The starting design is an 86-residue minibinder that lays two helices against a copper amine oxidase-like N-terminal domain-containing protein from Bacillales.

Target sequence: MNKKIPASIVGLSLLLTASAGVYAGANLQEIKAYLNGDLKVKVNGQPVQLNDEQGNAILPITYEGNTYLPVRAVAGALKVAVDYDKETSTVLLGEKTEGVAIKTQRFSDSGYSKDKKQTTYANKDYQEVLYDVRDALRSGSFMLFPDKKYQKLVLQIGAVGADIPKIKIEDSQTKALLKEESVAVKDGMKTIEVDISGVKELFIYFEKLQSDAGYVVPLTTSYYK

Starting binder: DNRDPIMRALDDLFVILDEYAARGAKFKVTIITDKKIVKFEATAEEYSEVRLELLKAYVEADSVKITVTIIIDGKTIVVEVEAERD

Computed backbone of the complex, before any changes:
């Protein structure tokens, strides 16, 4: 008589934290696997808890002697960019090979302009910009939302009318200063590269913009990768 | 104007607040959204925090009522904006 080991089978759980619904193709296969609540994860010697975007614990899966971990939780712990391209059904990890224009991701639209007088800088029409030139001494700011999908920001900034002595680029959640720059009018359209690995929200702050002066930031030639 | 109505309201508010911050004003900020209420005070040196919290309200909320009390030269100025996203 063969003794069969009773299998306590927990079916596949679909995690929809970043996806619009489940679009099962004809290629899905049902499997029987175990949730392994005893598995512990360390990153660089530090214990980490695997959580979804709502903060709920996620358990690893054990299947046929292999361990499967939630990719977003692991990437978050390693500060590796993670994204999902719905059109190609592709999980994307790390730096992208082609730039993704910042306008294709959510941003604050403070000073958004398509006006050719404001989108033209140094004889080049950038078509869509964030623009702030006012008759006042002031500060300026905007936010970008890379949503942990990218390793780098390549940001273009042109000074209009006067030099910009201080620009701070911060992780808005941690308040970490990621880069501090200045931009002179003589620099033309300046390119600033920022490491944004693991960053969800960016705050760009312009300190003490002069009257009848300010900035232009192209949305078409500033990009993530 | 096809811009987000909350961002348009914030742009109008920033015109005022940016100038008073440059003049050394202090601020008492109340942000009431459909999600939460945020209250804080800031000096001119802390003005970046005022901008950040206002922009976070734009990101997070579908409606805002923002009251800023501006304190400068012994005077008090109150500015209020309301907006909601359809």
């Amino acid at each position: 008589m063969n003794k069969k080991i009773p299998a306590s089978i927990v079916g596949l759980s679909l995690l929809l934290t970043a996806s619009a619904g489940v679009y099962a193709g004809a290629n899905l296969q049902e499997i029987k696997a175990y949730l392994n609540g005893d598995l512990k994860v360390k990153v660089n010697g530090q214990p980490v808890q695997l959580n979804d975007e709502q903060g709920n614990a996620i358990l690893p899966i054990t299947y046929e002697g292999n361990t499967y971990l939630p990719v977003r939780a692991v990437a978050g712990a390693l500060k590796v960019a993670v994204d999902y391209d719905k059109e190609t059904s592709t999980v994307l990890l790390g730096e992208k090979t082609e730039g993704v224009a910042i306008k294709t991701q959510r941003f604050s639209d403070s000073g958004y302009s398509k006006d050719k007088k404001q989108t033209t800088y140094a004889n080049k029409d950038y078509q869509e910009v964030l623009y702030d030139v006012r008759d006042a001494l002031r500060s300026g700011s905007f936010m970008l939302f890379p949503d942990k999908k990218y390793q780098k920001l390549v940001l273009q900034i042109g000074a209009v009318g006067a030099d910009i002595p201080k620009i701070k680029i911060e992780d808005s959640q941690t308040k970490a200063l990621l880069k501090e720059e200045s931009v002179a009018v003589k620099d033309g359209m300046k390119t600033i590269e920022v490491d944004i690995s693991g960053v969800k929200e960016l705050f760009i702050y312009f300190e003490k913009l002069q009257s009848d002066a300010g900035y232009v930031v192209p949305l078409t030639t500033s990009y993530y990768k | 104007d096809n811009r987000d109505p909350i961002m348009r309201a914030l742009d109008d508010l920033f015109v005022i607040l940016d100038e008073y911050a440059a003049r050394g004003a202090k601020f008492k900020v109340t942000i009431i959204t459909d999600k939460k209420i945020v209250k804080f005070e800031a000096t001119a040196e802390e003005y970046s925090e005022v901008r950040l919290e206002l922009l976070k309200a734009y990101v997070e909320a579908d409606s805002v009522k923002i009251t800023v009390t501006i304190i400068i030269d012994g005077k008090t100025i109150v500015v209020e904006v309301e907006a909601e996203r359809d």

Helix 2 rests on the target's strands, with binder residues L52, L55 and V59 covering a hydrophobic patch around target M143, F145 and F203. Helix 1 meets polar loops, where binder D11 hydrogen-bonds to target S110 and binder D18 forms a salt bridge with target R134. Throughout, residues numbered above 100 belong to the target. All structures and outcomes here are computed predictions, plausible but untested by experiment.

Q: The first mutant carries K56R on helix 2. How does it compare with the starting design?

A: Predicted binding is essentially unchanged. The lysine only grazes target M143, S172 and E201, whereas arginine hydrogen-bonds to the S172 backbone and forms a salt bridge with E201. Binder M7 meanwhile loses touch with D109. The new bonds bring no net gain, and the starting design remains the current lead.

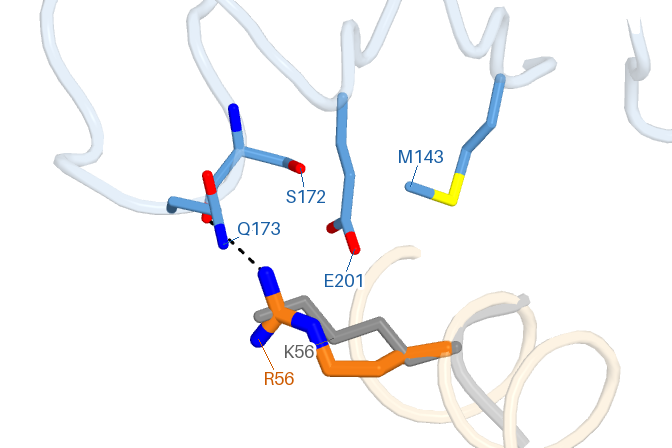
K56R beside target M143, S172 and E201, with the old side chain gray, the new one orange and target residues blue. Throughout, dashed lines are the polar contacts of just the one model drawn; only those that persist from model to model count as bonds in the text.

Q: What does L52D, also on helix 2, do?

A: Predicted affinity decreases sharply. Leucine lies against target M143, K175 and F203, and with aspartate the binder cannot be placed reliably. A likely cause is the cost of burying a charge against methionine and phenylalanine. The change is dropped.

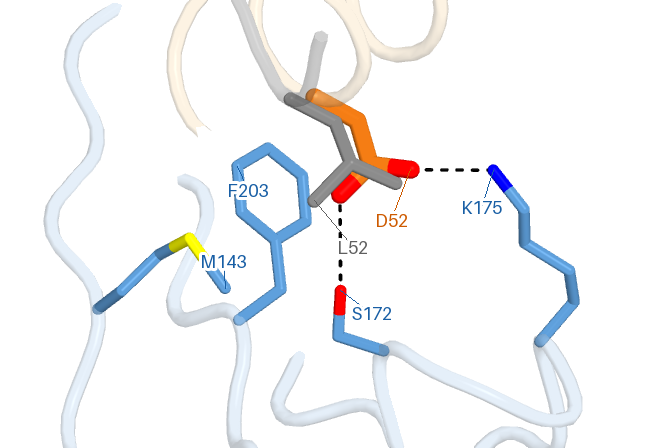
L52D with target M143, K175 and F203.

Q: One helical turn along, how does L55R fare?

A: The calculation has no real preference, and leucine stays. Arginine keeps the packing against target F142 and M143, gives up F203, and hydrogen-bonds to S110 and S141. Elsewhere, contacts with S139 appear, while binder D11 and D18 lose their original bonds. Arginine's long stem probably stands in for leucine while its tip reaches polar partners.

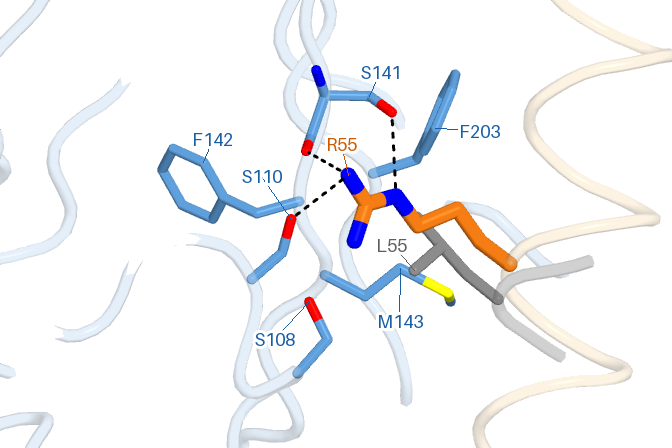
L55R with target S110, S141, F142, M143 and F203.

Q: What happens when R51Y and L52K are made together?

A: The pair is strongly disfavored by the calculation and is discarded. Binder R51 normally hydrogen-bonds to target S141 and leans on G140 and Y205, next to L52 on the hydrophobic patch. The mutant has no dependable docked structure, and neither change can be blamed alone.

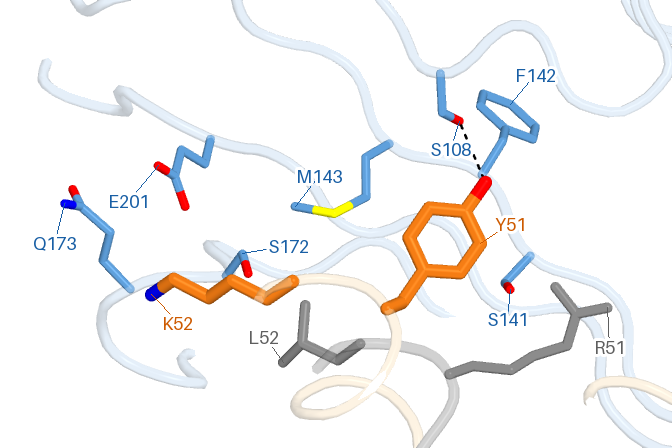
R51Y and L52K with target S141, M143, S172 and E201.

Q: How does M7N on helix 1, combined with Y58E on helix 2, compare?

A: Predicted affinity holds about level, so neither is kept. Asparagine trades methionine's packing on target D109 and S110 for a hydrogen bond to D109. Glutamate gives up tyrosine's contact with S108 and brings a negative charge near D109. These effects may cancel, or each may be small.

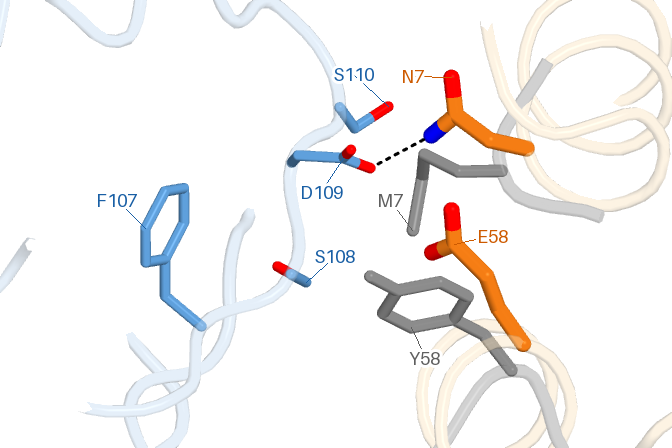
M7N and Y58E with target S108, D109 and S110.

Q: D18Q puts a longer, neutral side chain on helix 1. What follows?

A: The mutant is inferior by the score and is set aside. Glutamine still touches target R138, but the salt bridge to R134 is gone, and helix 1 also loses contact with D109, A136 and L137. This arginine-bearing loop seems to prefer a negative partner.

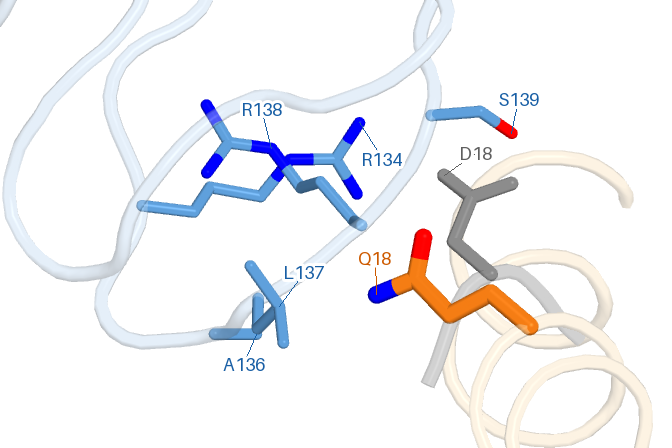
D18Q with target R134, A136, L137 and R138.

Q: What is the effect of Y58E alone?

A: Predicted binding is about the same. Glutamate only brushes target S108, where tyrosine rests, and binder S48 picks up a contact with F203. The ring appears to contribute little in this arrangement. The starting design is still the current lead.

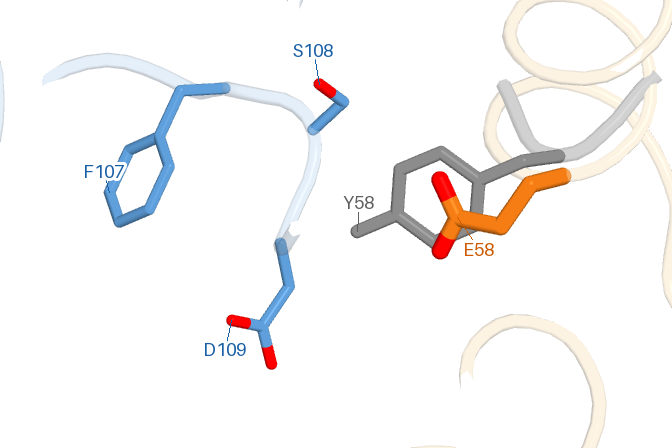
Y58E with target F107, S108 and D109.

Q: F14Q swaps an aromatic ring on helix 1 for a polar amide. How does it fare?

A: Predicted affinity increases, and this mutant becomes the current lead. Phenylalanine scarcely reaches target R134 and glutamine has no lasting target contact, so the benefit looks indirect. Binder D11 gives up its bond to S110 and takes over the R134 salt bridge from binder D18, which now hydrogen-bonds to the side chain and backbone of S139. This new pairing may suit the loop better.

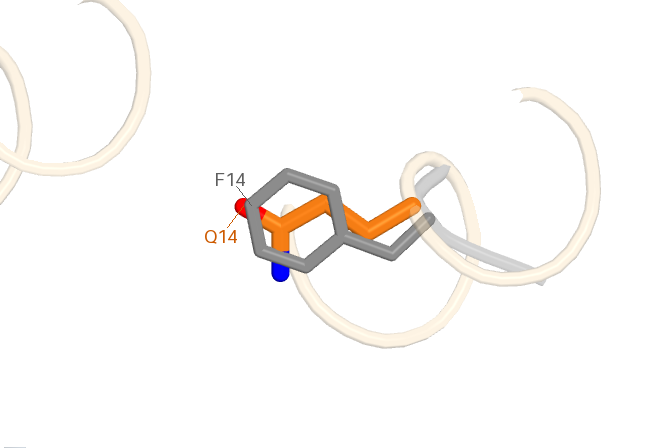
F14Q, with the old binder laid onto the new pose and no target residue near enough to draw.

Q: With F14Q in place, what do Y58H and V59F do together?

A: Predicted affinity is much lower, and both are dropped. In the current lead, binder Y58 hydrogen-bonds to target D109 and rests on S110, while histidine hardly reaches either. Phenylalanine retains valine's contacts with S108 and F145 and adds R106 and F107. The lost bond, crowding by the larger ring, or both could be responsible.

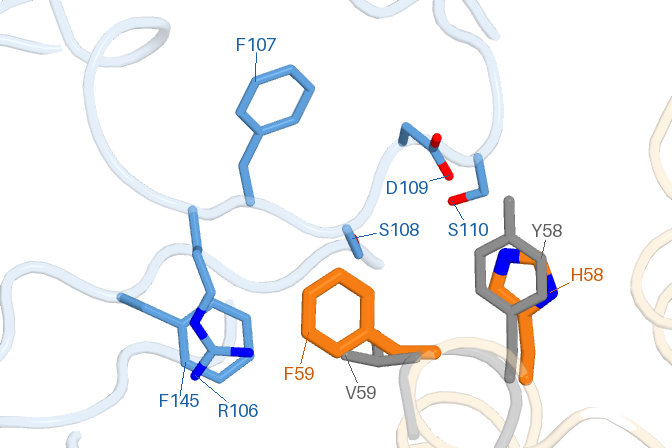
Y58H and V59F with target R106, S108, D109 and F145.

Q: Does neutralizing a helix 2 charge with E49Q matter?

A: Predicted binding is effectively unchanged, and glutamate stays. In the current lead it touches target K175 without the salt bridge seen at the start, so there is probably little to lose when glutamine loosens that contact.

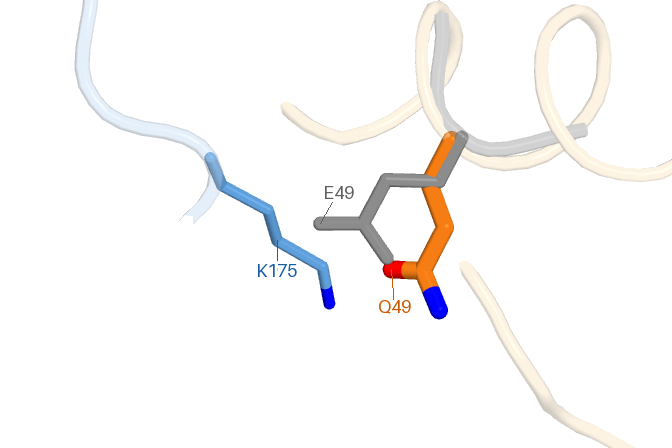
E49Q with target K175.

Q: D18N keeps the side chain's size but removes its charge. What results?

A: Predicted binding is greatly reduced, so aspartate is retained. Asparagine stays against target R138 but loses the hydrogen bonds to S139. Binder R51 also lets go of the S139 backbone, gaining contacts with S141 and F203. The carboxylate may organize this whole polar network.

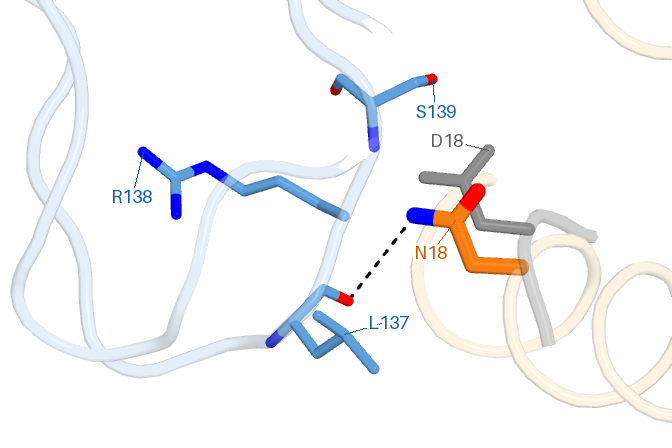
D18N with target L137, R138 and S139.

Q: How does M7L, early in helix 1, compare?

A: It is neither favored nor disfavored, and is not adopted. Leucine sits against target S110 just as methionine does, which suggests an undemanding contact.

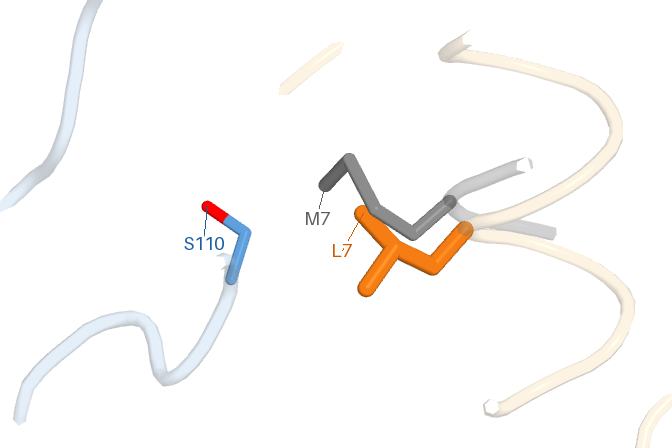
M7L with target S110.

Q: What comes of combining M7I with K56R?

A: This mutant is superior by the score and becomes the current lead. Isoleucine preserves the contact with target S110. Arginine lies against M143, as lysine does, and adds a salt bridge to E201 and hydrogen bonds to the S172 side chain and backbone. Those bonds are a tempting explanation, but K56R alone is neutral in the starting design and M7I is never tested alone, so the credit belongs to the pair.

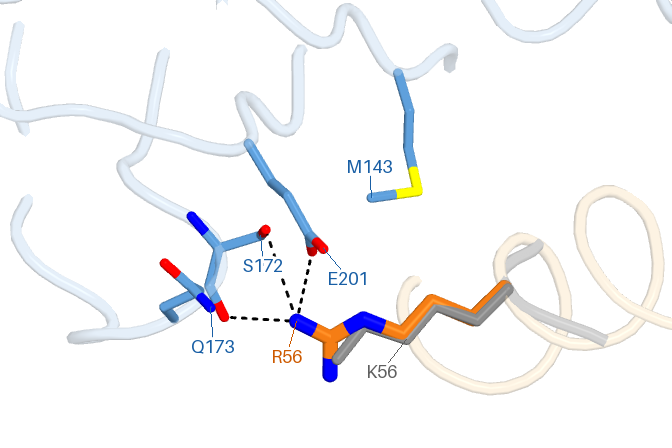
K56R with target M143, S172 and E201.

Q: L55V shortens a hydrophobic side chain on helix 2. What is the outcome?

A: Predicted affinity decreases, and leucine is kept. Valine still meets target F142 and M143 but falls short of S141 and F203. A new contact between binder V15 and A136 does not compensate. Since arginine is tolerated here in the starting design, reach may matter more than strict hydrophobicity.

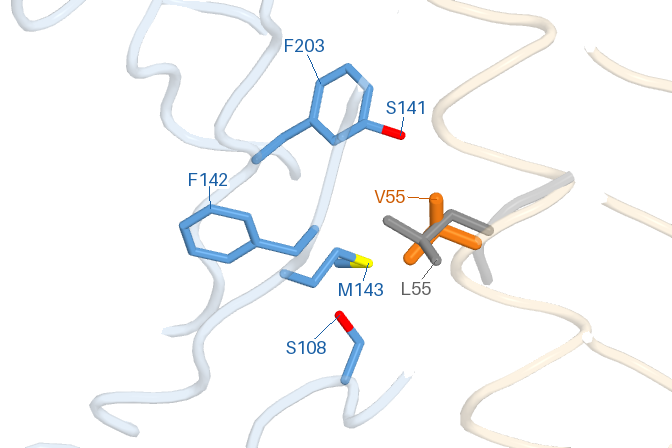
L55V with target S141, F142, M143 and F203.

Q: How does a mutant with both D18H and L52W fare?

A: It is far inferior by the score and is discarded. The changes affect both the aspartate bonded to target S139 and the leucine seated on M143, S172 and F203. No trustworthy binding geometry emerges, so contacts cannot apportion the loss.

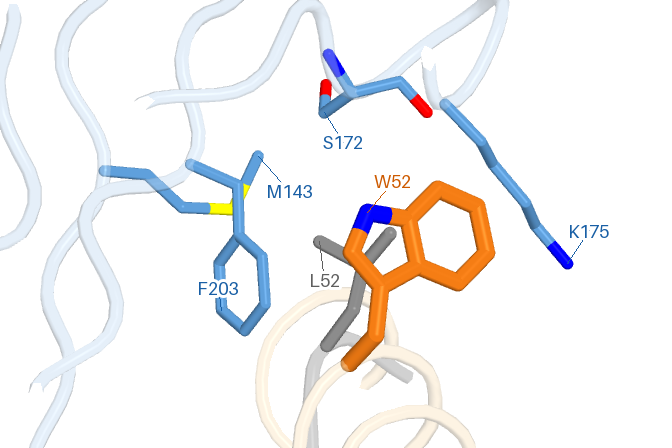
L52W with target M143, S172 and F203.

Q: What does D18Q do in the current lead, where D18 bonds to target S139?

A: Predicted affinity is much lower, and aspartate stays. Glutamine keeps both the packing on R138 and the hydrogen bonds to S139, so the contacts do not explain the drop. Loss of negative charge near target R134 and R138 is a plausible cause that fits every replacement tried here.

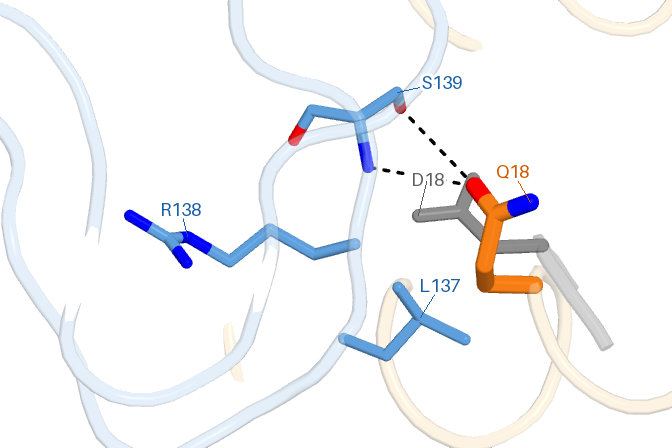
D18Q with target L137, R138 and S139.

Q: Y58S keeps a hydroxyl but removes the ring. What happens?

A: Predicted binding is reduced, and the change is rejected. Serine maintains neither tyrosine's hydrogen bond to target D109 nor its contact with S110. Tyrosine lacks that bond in the starting design, which may be why Y58E is harmless there.

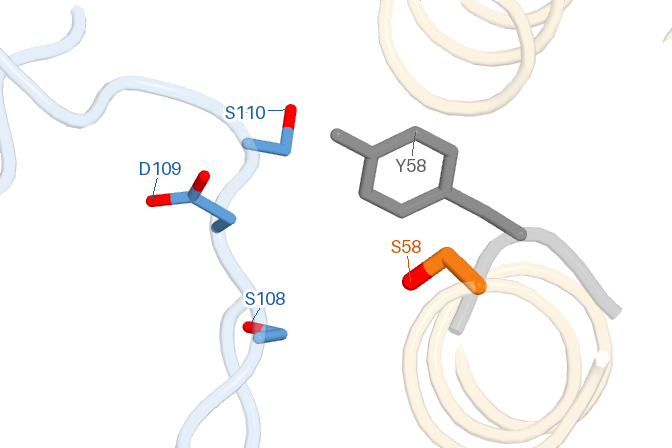
Y58S with target S108, D109 and S110.

Q: What does L52W do on its own?

A: The calculation strongly disfavors it, and leucine remains. Tryptophan touches the same target residues, M143, S172 and F203, and adds a hydrogen bond to S172. However, binder R56 loses its hold on M143 and the S172 backbone, suggesting that the bulky ring crowds its neighbor.

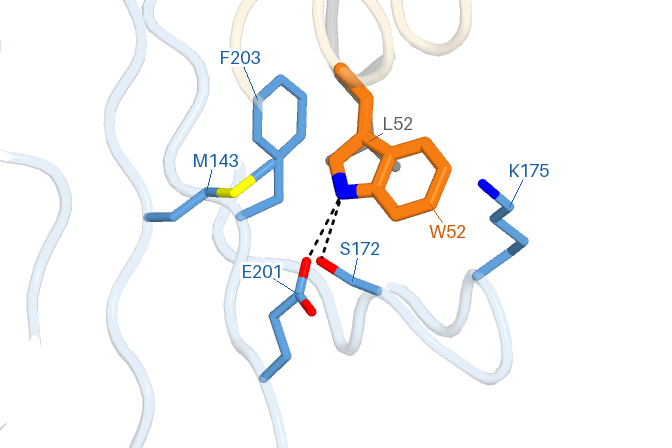
L52W with target M143, S172, E201 and F203.

The best design overall carries M7I, F14Q and K56R. It is far superior to the start by the score, and its interface is modelled with confidence.

Final binder: DNRDPIIRALDDLQVILDEYAARGAKFKVTIITDKKIVKFEATAEEYSEVRLELLRAYVEADSVKITVTIIIDGKTIVVEVEAERD

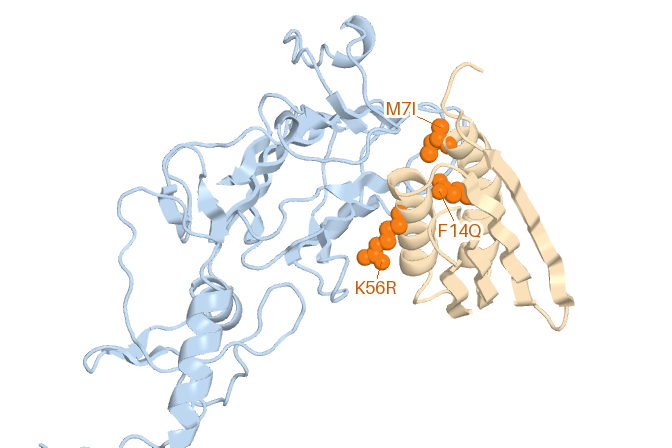
The final complex, with the target pale blue, the binder pale orange and side chains that differ from the start as orange spheres.

The predictions favor a binder that covers target F142, M143, F145 and F203 with moderately sized aliphatic side chains: leucine at 52, leucine or a residue of sufficient reach at 55, and valine at 59, though that position is not tested alone. Around this patch they favor matched polar partners. Binder D18 and R51 engage target S139, D11 pairs with R134, Y58 reaches D109, and R56 spans S172 and E201. Glutamine is preferred to phenylalanine at 14, apparently indirectly, while positions 7 and 49 tolerate the changes tried.

The calculation argues against neutralizing D18, putting charge or extra bulk at 52, shortening L55, and trimming Y58 once it bonds to target D109.